# Fitting a minibinder to an ankyrin from Pleosporales

A phenylalanine in a loop is the only aromatic residue at this site on an ankyrin protein from Pleosporales. Around it lie several arginines and a helical stretch rich in valine and isoleucine.

Target sequence: MAQASPANGSDQPVQRSPLITEPLSNHPVETMLAACRAAIANGEDVNALDTLPHVGHNAGRPLDACLRQTHMPGKKSIVENLPVIELLVEHGADPRLFSRSVGVTGIPIVLARRYAVDEEEKEEHRAFWKHLLGLFEEAVVRIDAKKKVETEGDG

Starting minibinder, 92 residues: MIPPDLAELLRLIAELPPEIQAEGRNAPKPPGPDVDSVAARLAGTDPEKDAEAFARQVVIIGAAIARGLIPADPGEARYLARFLRRYLRRQR

The predicted pose of the binder on its target:
């Protein structure tokens, strides 16, 4: 146990949502889901940007954090984040949203379109991305339908 | 010292028809929310449904990268270059 753990370094007051940190962790899926569900229940925005100030360290939005592992072989597979991705989308995560941390082609639905047809990807990974693309397309329909009702409401 | 994948993307953009290359004039200018509009248009454009519309977005993205408005990622550049190679082949 290092003397730096409670008082120094990355433990400083920059607060990061579990919706960002859990997808980036190596925690078991049930631990990630419990923490993410608690954050959502506490009113955290599934679309909120990471709070780290440096663009190179900032993970973007929770959905971006779930997909970031595609670039780090030997780390947790993004397949392991699927239940968290499903939870986020269920609660209104929008796969079209831009983050400067991941760039314009790193937008979740753009990534899914890219990898769903990428012949250089392994077959199982292409199938996973086709599945994600379906989830994201359904999410877009659901989000846009909800927005339409809210702006056309008789209230 | 341009990364090889970005250099390939820019070379392929230069092979596009002049009217498509001219789309670069619509790339965002600093400072501004115009990067967000490029992002939104890309997110709404499926290259499998409208290849020319997507090629026009690729030209805009290339110009925005060249202007330093968005970062260049080698994997993204390879993806866009691969798309453009297929697109240019179909033009024949």
């Amino acid at each position: 146990m290092a003397q730096a753990s409670p008082a120094n370094g990355s433990d400083q007051p920059v607060q990061r949502s579990p919706l960002i940190t859990e997808p980036l962790s190596n925690h078991p899926v049930e631990t990630m889901l419990a923490a993410c569900r608690a954050a959502i229940a506490n009113g955290e925005d599934v679309n909120a940007l990471d709070t780290l100030p440096h663009v190179g360290h900032n993970a973007g939005r929770p959905l971006d954090a779930c997909l970031r592992q595609t670039h780090m072989p030997g780390k947790k597979s993004i397949v392991e984040n699927l239940p968290v991705i499903e939870l986020l989308v269920e609660h209104g995560a929008d796969p079209r949203l831009f983050s400067r941390s991941v760039g314009v082609t790193g937008i979740p639905i753009v990534l899914a379109r890219r990898y769903a047809v990428d012949e250089e990807e392994k077959e199982e990974h292409r199938a996973f991305w086709k599945h994600l693309l379906g989830l994201f397309e359904e999410a877009v329909v659901r989000i846009d339908a909800k927005k339409k009702v809210e702006t056309e409401g008789d209230g | 010292m341009i990364p090889p994948d970005l250099a390939e993307l820019l070379r392929l953009i230069a092979e596009l028809p002049p009217e498509i290359q001219a789309e670069g004039r619509n790339a965002p200018k600093p400072p501004g929310p115009d990067v967000d509009s490029v992002a939104a248009r890309l997110a709404g454009t499926d290259p499998e449904k409208d290849a020319e519309a997507f090629a026009r977005q690729v030209v805009i993205i290339g110009a925005a990268i060249a202007r330093g408005l968005i970062p260049a990622d080698p994997g993204e550049a390879r993806y866009l270059a691969r798309f453009l190679r297929r697109y240019l082949r179909r033009q024949r």

The binder's helix 3 lies against that phenylalanine, Phe98, and its neighbours. Helix 4 reaches the target's Val104, and helix 5 meets the target's Thr105 and Arg114. All structures here are computer models, and every effect on binding is predicted from them rather than measured. Each round alters the baseline, meaning the best design so far.

## Round 1: P47V and Y79F

The binder's Pro47, in a loop, grazes the target's Arg113, while Tyr79 in helix 5 rests on the target's Arg114. With valine and phenylalanine in their places, the design is predicted to bind far worse, and both are dropped. No reliable pose emerges. Removing the proline could loosen the loop, but its effect cannot be separated from that of the lost hydroxyl.

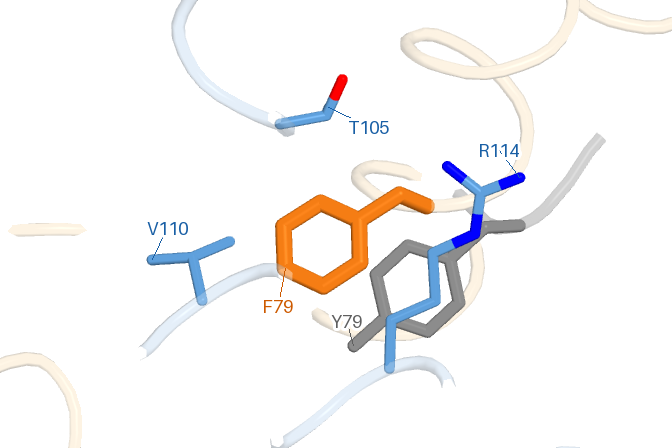
Y79F near the target's Thr105, Val110 and Arg114, with the old side chain gray, the new one orange and target residues blue. Throughout, dashed lines are the polar contacts of just the one model drawn; the discussion ignores those that don't recur across predictions.

## Round 2: A66R

Ala66, in the binder's helix 4, has no steady contact with the target. Arginine here leaves predicted binding about the same. The longer side chain finds no lasting partner either, so the alanine stays.

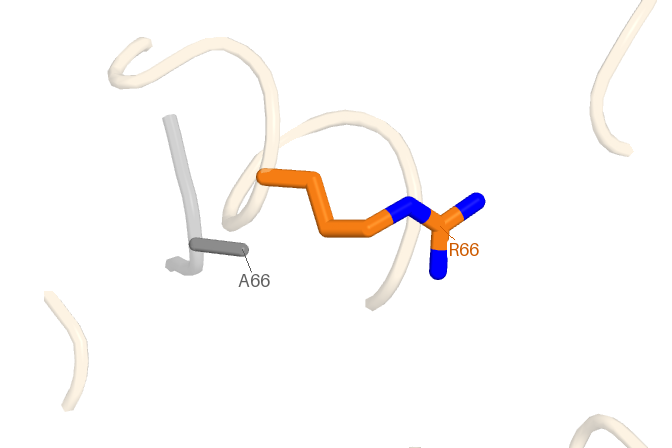
A66R, with no target residue close enough to draw.

## Round 3: D46Y and E76R

The binder's loop residue Asp46 lies against the target's Arg113, near the like-charged Glu137. Glu76, in helix 5, packs against the target's Thr105 and hydrogen-bonds to it. Exchanging them for tyrosine and arginine is expected to hurt badly, and the pair is discarded. The binder has no convincing placement. Losing two acids beside an arginine-rich surface is a plausible cause, though either substitution could dominate.

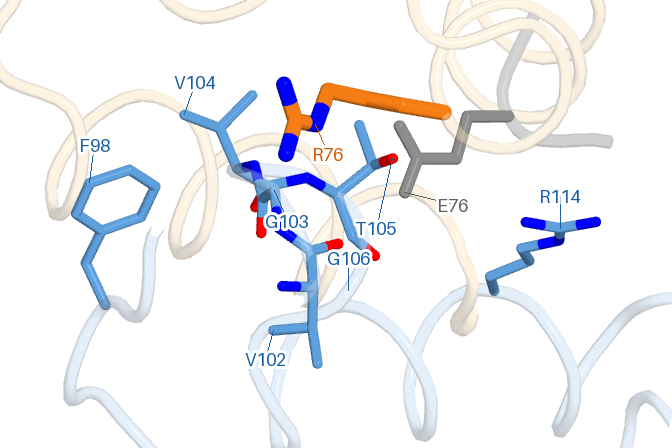
E76R laid onto the earlier pose, with the target's Phe98, Val102 to Gly106 and Arg114.

## Round 4: A39R

Ala39, in the binder's helix 3, sits against the target's Phe98. The arginine variant is predicted to bind worse and is set aside. Its pose is uncertain, but a long, charged side chain may be hard to accommodate where a methyl group met the ring.

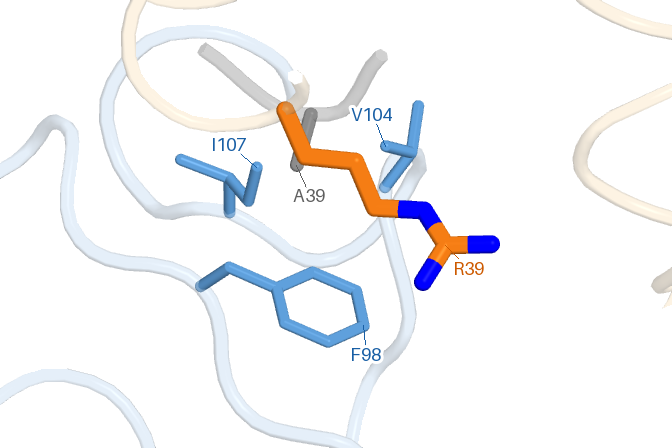
A39R beside the target's Phe98, Val104 and Ile107.

## Round 5: A39H

The same binder alanine, facing the target's Phe98, now becomes histidine. The modelled interface deteriorates sharply, again with no dependable pose. A rigid, polar ring may suit this hydrophobic spot poorly, and the baseline keeps Ala39.

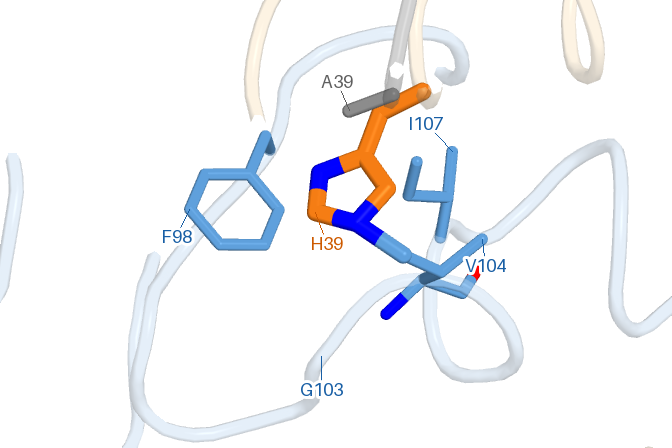
A39H among the target's Phe98, Gly103, Val104 and Ile107.

## Round 6: G44E and E76D

Gly44, in the binder's helix 3, has no regular partner, and Glu76 hydrogen-bonds to the target's Thr105. With glutamate at 44 and aspartate at 76, the design is predicted to bind better and becomes the baseline.

Glu44 forms a salt bridge with the target's Arg96. Asp76 nestles against the target's Gly103, Val104 and Thr105, keeping the hydrogen bond to Thr105 and adding bonds to the backbone of Val104 and Thr105. Aspartate often caps the exposed amide groups at the start of a helix, and it probably does so here. The binder's Tyr79 also reaches Thr105, while its Leu42 loses the target's Val110. Either substitution, or both, could account for the gain.

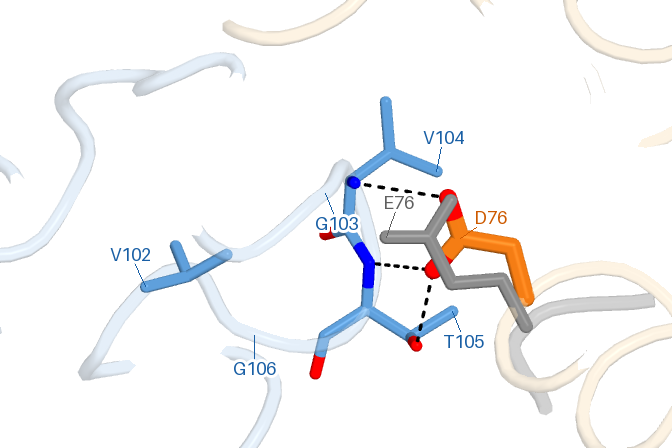
E76D with the old binder laid onto the new pose, beside target residues Val102 to Gly106.

## Round 7: E44A and Y79F

The binder's Glu44 pairs with the target's Arg96, and Tyr79 lies on the target's Thr105 and Arg114. Alanine and phenylalanine at these positions make no appreciable difference to predicted binding, so the baseline stands.

Ala44 loses Arg96, Phe79 keeps both neighbours, and the binder's Arg82 picks up a salt bridge with the target's Glu120. Unless these effects offset one another, neither the Arg96 bridge nor the tyrosine hydroxyl is essential. That points tentatively to Asp76 in round 6, and to P47V in round 1.

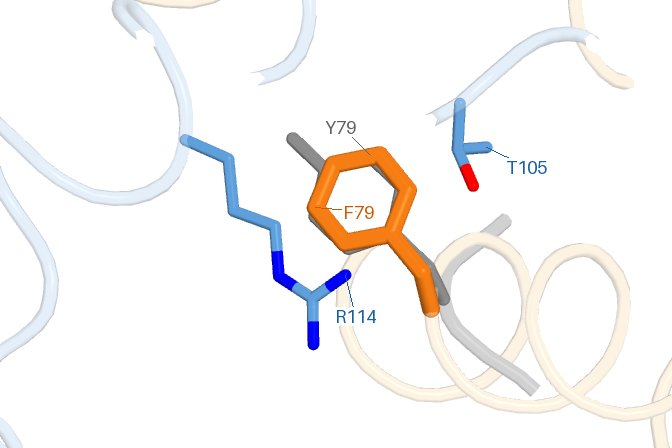
Y79F against the target's Thr105 and Arg114.

## Round 8: E44R and P71G

Here the binder's Glu44, partner of the target's Arg96, becomes arginine, and loop residue Pro71, which brushes the target's Arg100, becomes glycine. The combination is expected to hurt and is not kept.

Arg44 only skims the target's Arg113, and Gly71 holds no contact. The binder's Ile70 leaves the target's Val104, although Leu42 regains Val110 and Lys49 bridges to Glu137 on the target. Charge repulsion at 44 and a floppier loop at 71 are both reasonable explanations.

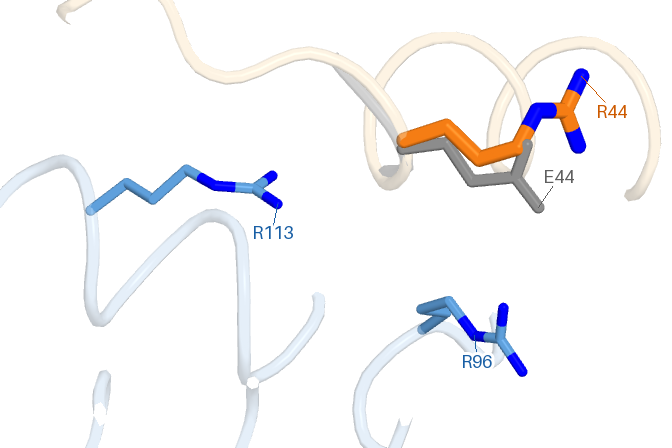
E44R with the target's Arg96 and Arg113.

## Round 9: A39L

Leucine replaces the binder's Ala39 against the target's Phe98. The modelled interface deteriorates, so alanine remains. Leu39 touches both Phe98 and the target's Val104, but the binder's Val35 comes off Phe98. In this baseline, the added bulk may trade one contact for another without improving the fit.

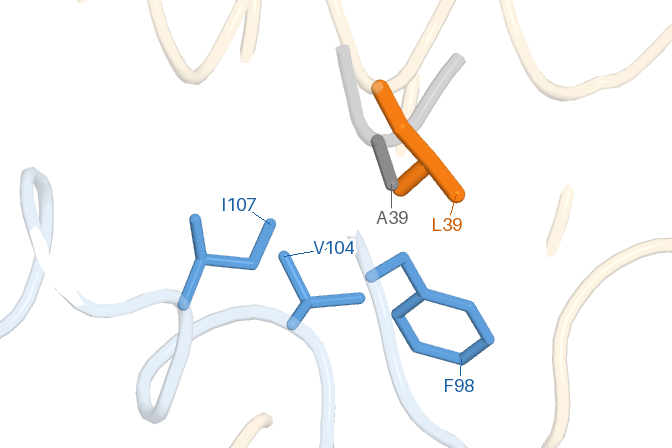
A39L next to the target's Phe98, Val104 and Ile107.

## Round 10: A51P

The binder's Ala51, in helix 4, makes no persistent target contact. With proline there, predicted binding is essentially unchanged. Pro51 also stays clear of the target and is not carried forward.

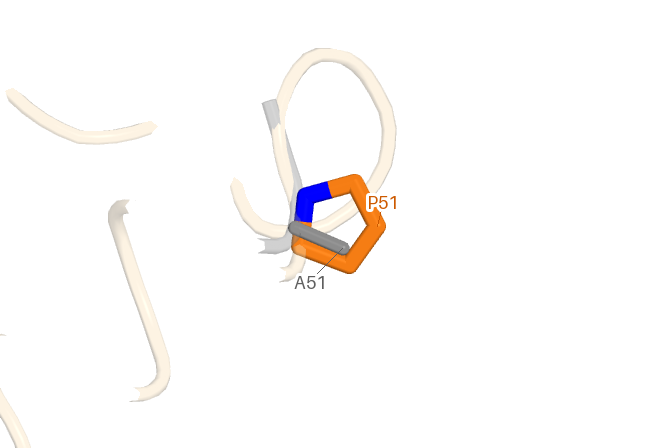
A51P, with no target residue within drawing range.

## Round 11: I61A

Ile61, in the binder's helix 4, leans on the target's Val104. Trimming it to alanine is expected to hurt, and the isoleucine is retained. Ala61 no longer reaches the valine, which suggests a loss of hydrophobic packing, perhaps within the binder as well.

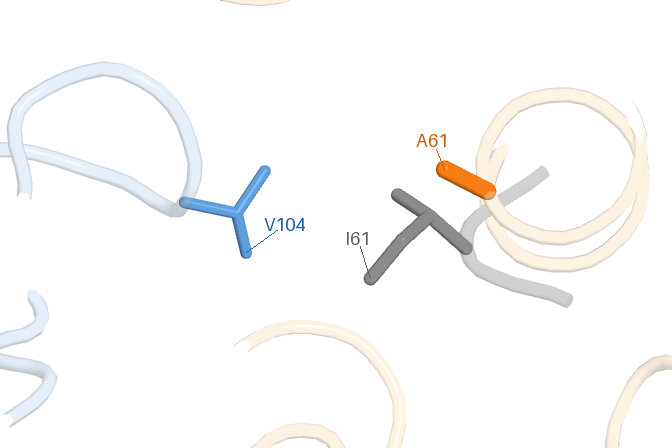
I61A opposite the target's Val104.

## Round 12: A43E and D76E

Ala43, in the binder's helix 3, fits against the target's Arg96 and Ile107 and makes a backbone hydrogen bond with Arg113. Asp76 grips the target's Val104 and Thr105. When both become glutamate, the design is predicted to bind much worse and is abandoned.

There is no trustworthy pose to inspect. Glu43 may crowd a tight spot, and Glu76 may be too long for the backbone bonds. Since the starting design holds a pose with Glu76, suspicion falls somewhat more on position 43.

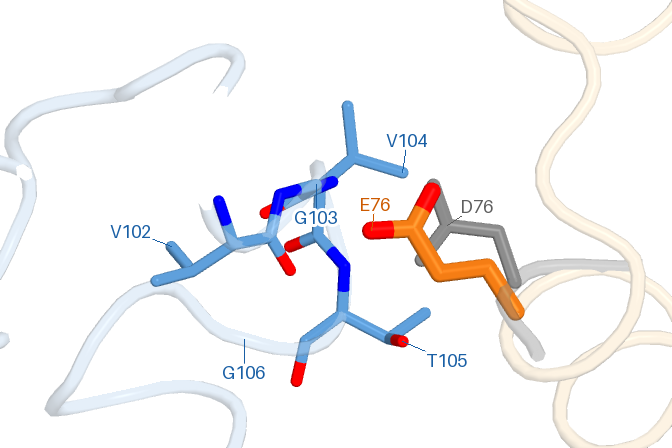
D76E laid onto the earlier pose, beside target residues Val102 to Gly106.

## Round 13: E48D

The binder's loop residue Glu48 rests on the target's Val117. Shortening it to aspartate gives a design predicted to bind worse, so glutamate stays. Asp48 scarcely reaches the valine, and the binder's Thr45 loses a backbone hydrogen bond with the target's Arg113. With charge unchanged, the extra methylene seems to be what matters.

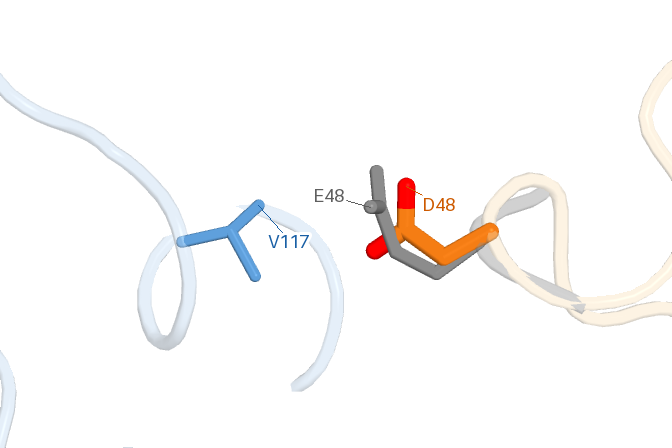
E48D near the target's Val117.

## Round 14: Y79R

The binder's Tyr79, lying across the target's Thr105 and Arg114, becomes arginine. The modelled interface improves, and this is the new baseline. Arg79 keeps both packing contacts and adds a hydrogen bond to Thr105. That bond apparently outweighs the cost of a positive charge close to Arg114.

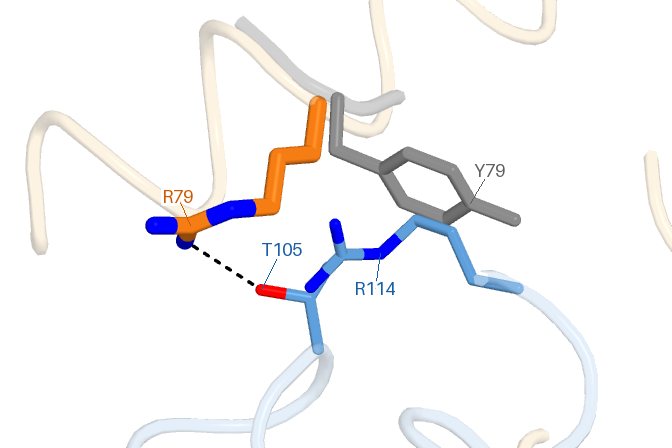
Y79R alongside the target's Thr105 and Arg114.

## Round 15: S37A and A39L

In the binder's helix 3, Ser37 has no stable target contact, while Ala39 meets the target's Phe98. Changing them to alanine and leucine is expected to hurt severely, and neither is adopted. No credible pose results. Leucine alone was unfavorable in round 9, but the baseline has since changed, so the loss cannot be assigned to one substitution.

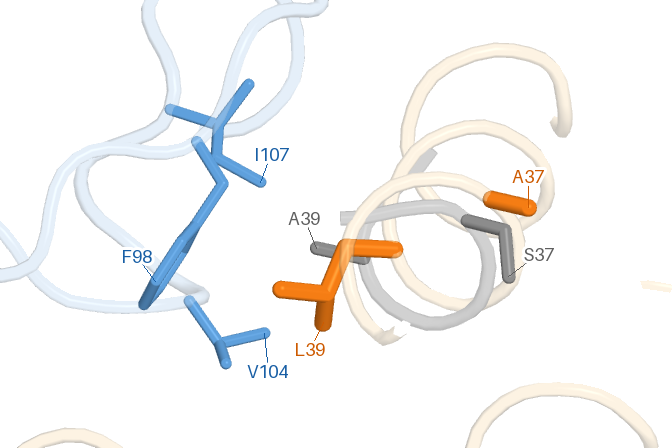
A39L in the variant with S37A, near the target's Phe98, Val104 and Ile107.

## Round 16: L42F

Leu42, in the binder's helix 3, currently touches only the target's Val104. The phenylalanine variant is predicted to bind better and takes over as baseline. Phe42 spans Val104 and the target's Val110, restoring a contact lost in round 6. The broader ring probably covers this hydrophobic patch more fully.

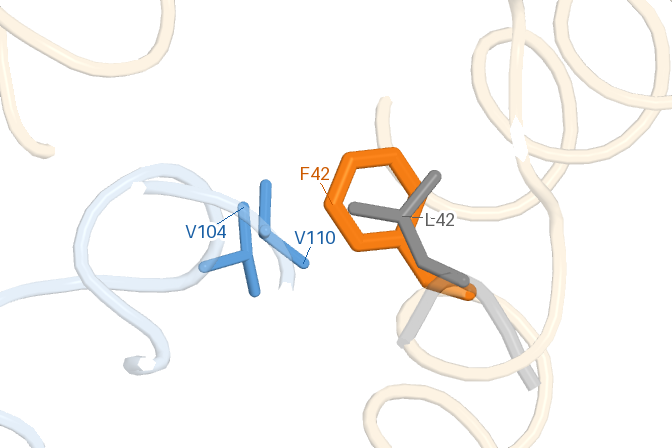
L42F against the target's Val104 and Val110.

## Round 17: L80F

Leu80, in the binder's helix 5, packs against the target's Thr105. With phenylalanine here, the modelled interface deteriorates markedly, and leucine is kept. Phe80 touches the target's Val104 as well as Thr105, so the contacts do not explain the loss. The ring might strain nearby packing.

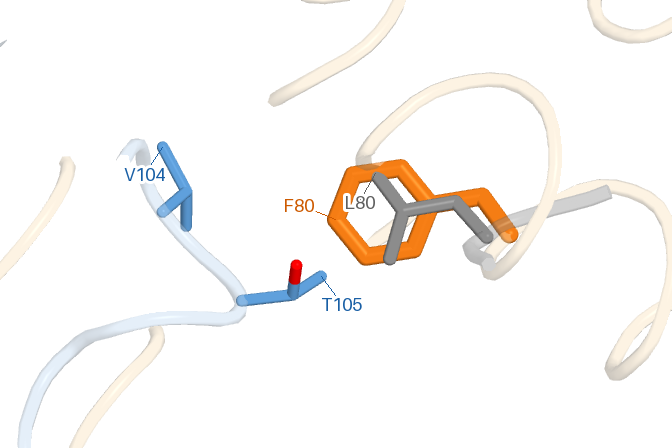
L80F beside the target's Val104 and Thr105.

## Round 18: P30E and A39L

The binder's Pro30 lies in a loop without steady target contact, and Ala39 still faces the target's Phe98. Substituting glutamate and leucine is expected to help, and both are carried forward.

Glu30 finds no partner, and Leu39 sits on Phe98. The binder's Glu44 gains packing against the target's Arg96, while its Val35 and Ile70 lose Phe98 and Val104, respectively. These contacts do not explain why leucine fares differently now. Glu30, the presence of Phe42, or both may be responsible.

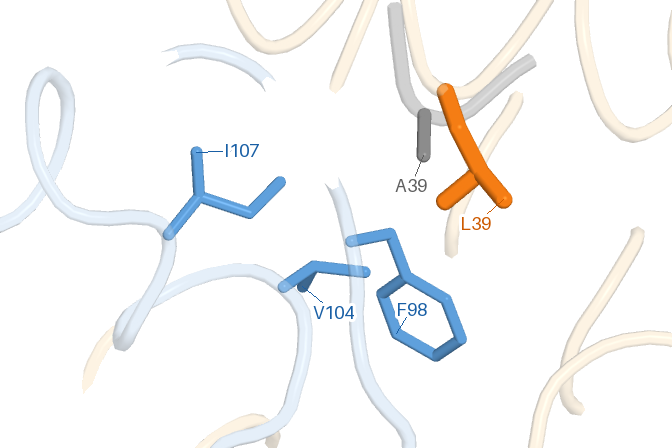
A39L with the target's Phe98, Val104 and Ile107.

## The final design

The round 18 design is the best overall, carrying P30E, A39L, L42F, G44E, E76D and Y79R. It has a confidently modelled interface and is predicted to bind far better than the starting design.

Final sequence: MIPPDLAELLRLIAELPPEIQAEGRNAPKEPGPDVDSVLARFAETDPEKDAEAFARQVVIIGAAIARGLIPADPGDARRLARFLRRYLRRQR

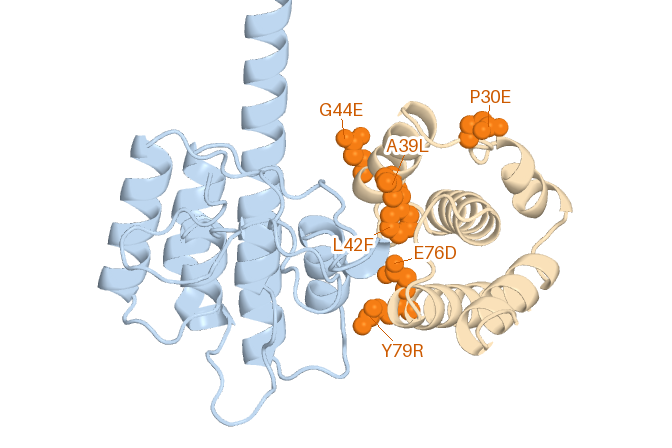
The final complex, with the target pale blue, the binder pale orange and side chains that differ from the start as orange spheres.

## What this target wants

The predictions favor a binder built around the target's Val104 and Thr105. They favor a short acid at binder position 76 to engage that backbone, arginine at 79 to hydrogen-bond to Thr105, and leucine at 80 alongside. Phenylalanine at 42 covers Val104 and Val110. Isoleucine at 61 is preferred over alanine, although it makes no steady target contact in the final model.

Against the target's Phe98, the models favor a nonpolar residue at 39: alanine, or leucine in the final design's context. Ala43 fits between the target's Arg96 and Ile107, Asp46 lies on Arg113, and Glu48 is long enough to reach Val117. Glu44 complements Arg96, though that salt bridge appears dispensable.

The predictions argue against arginine or histidine at 39, phenylalanine at 80, and shorter side chains at 48 or 61. Evidence against replacing Ala43, Asp46, Pro47 or Pro71, or putting arginine at 44 or 76, is less direct because it comes from paired substitutions. Extra bulk is favored only in particular places, and touching more of the target does not by itself improve predicted binding.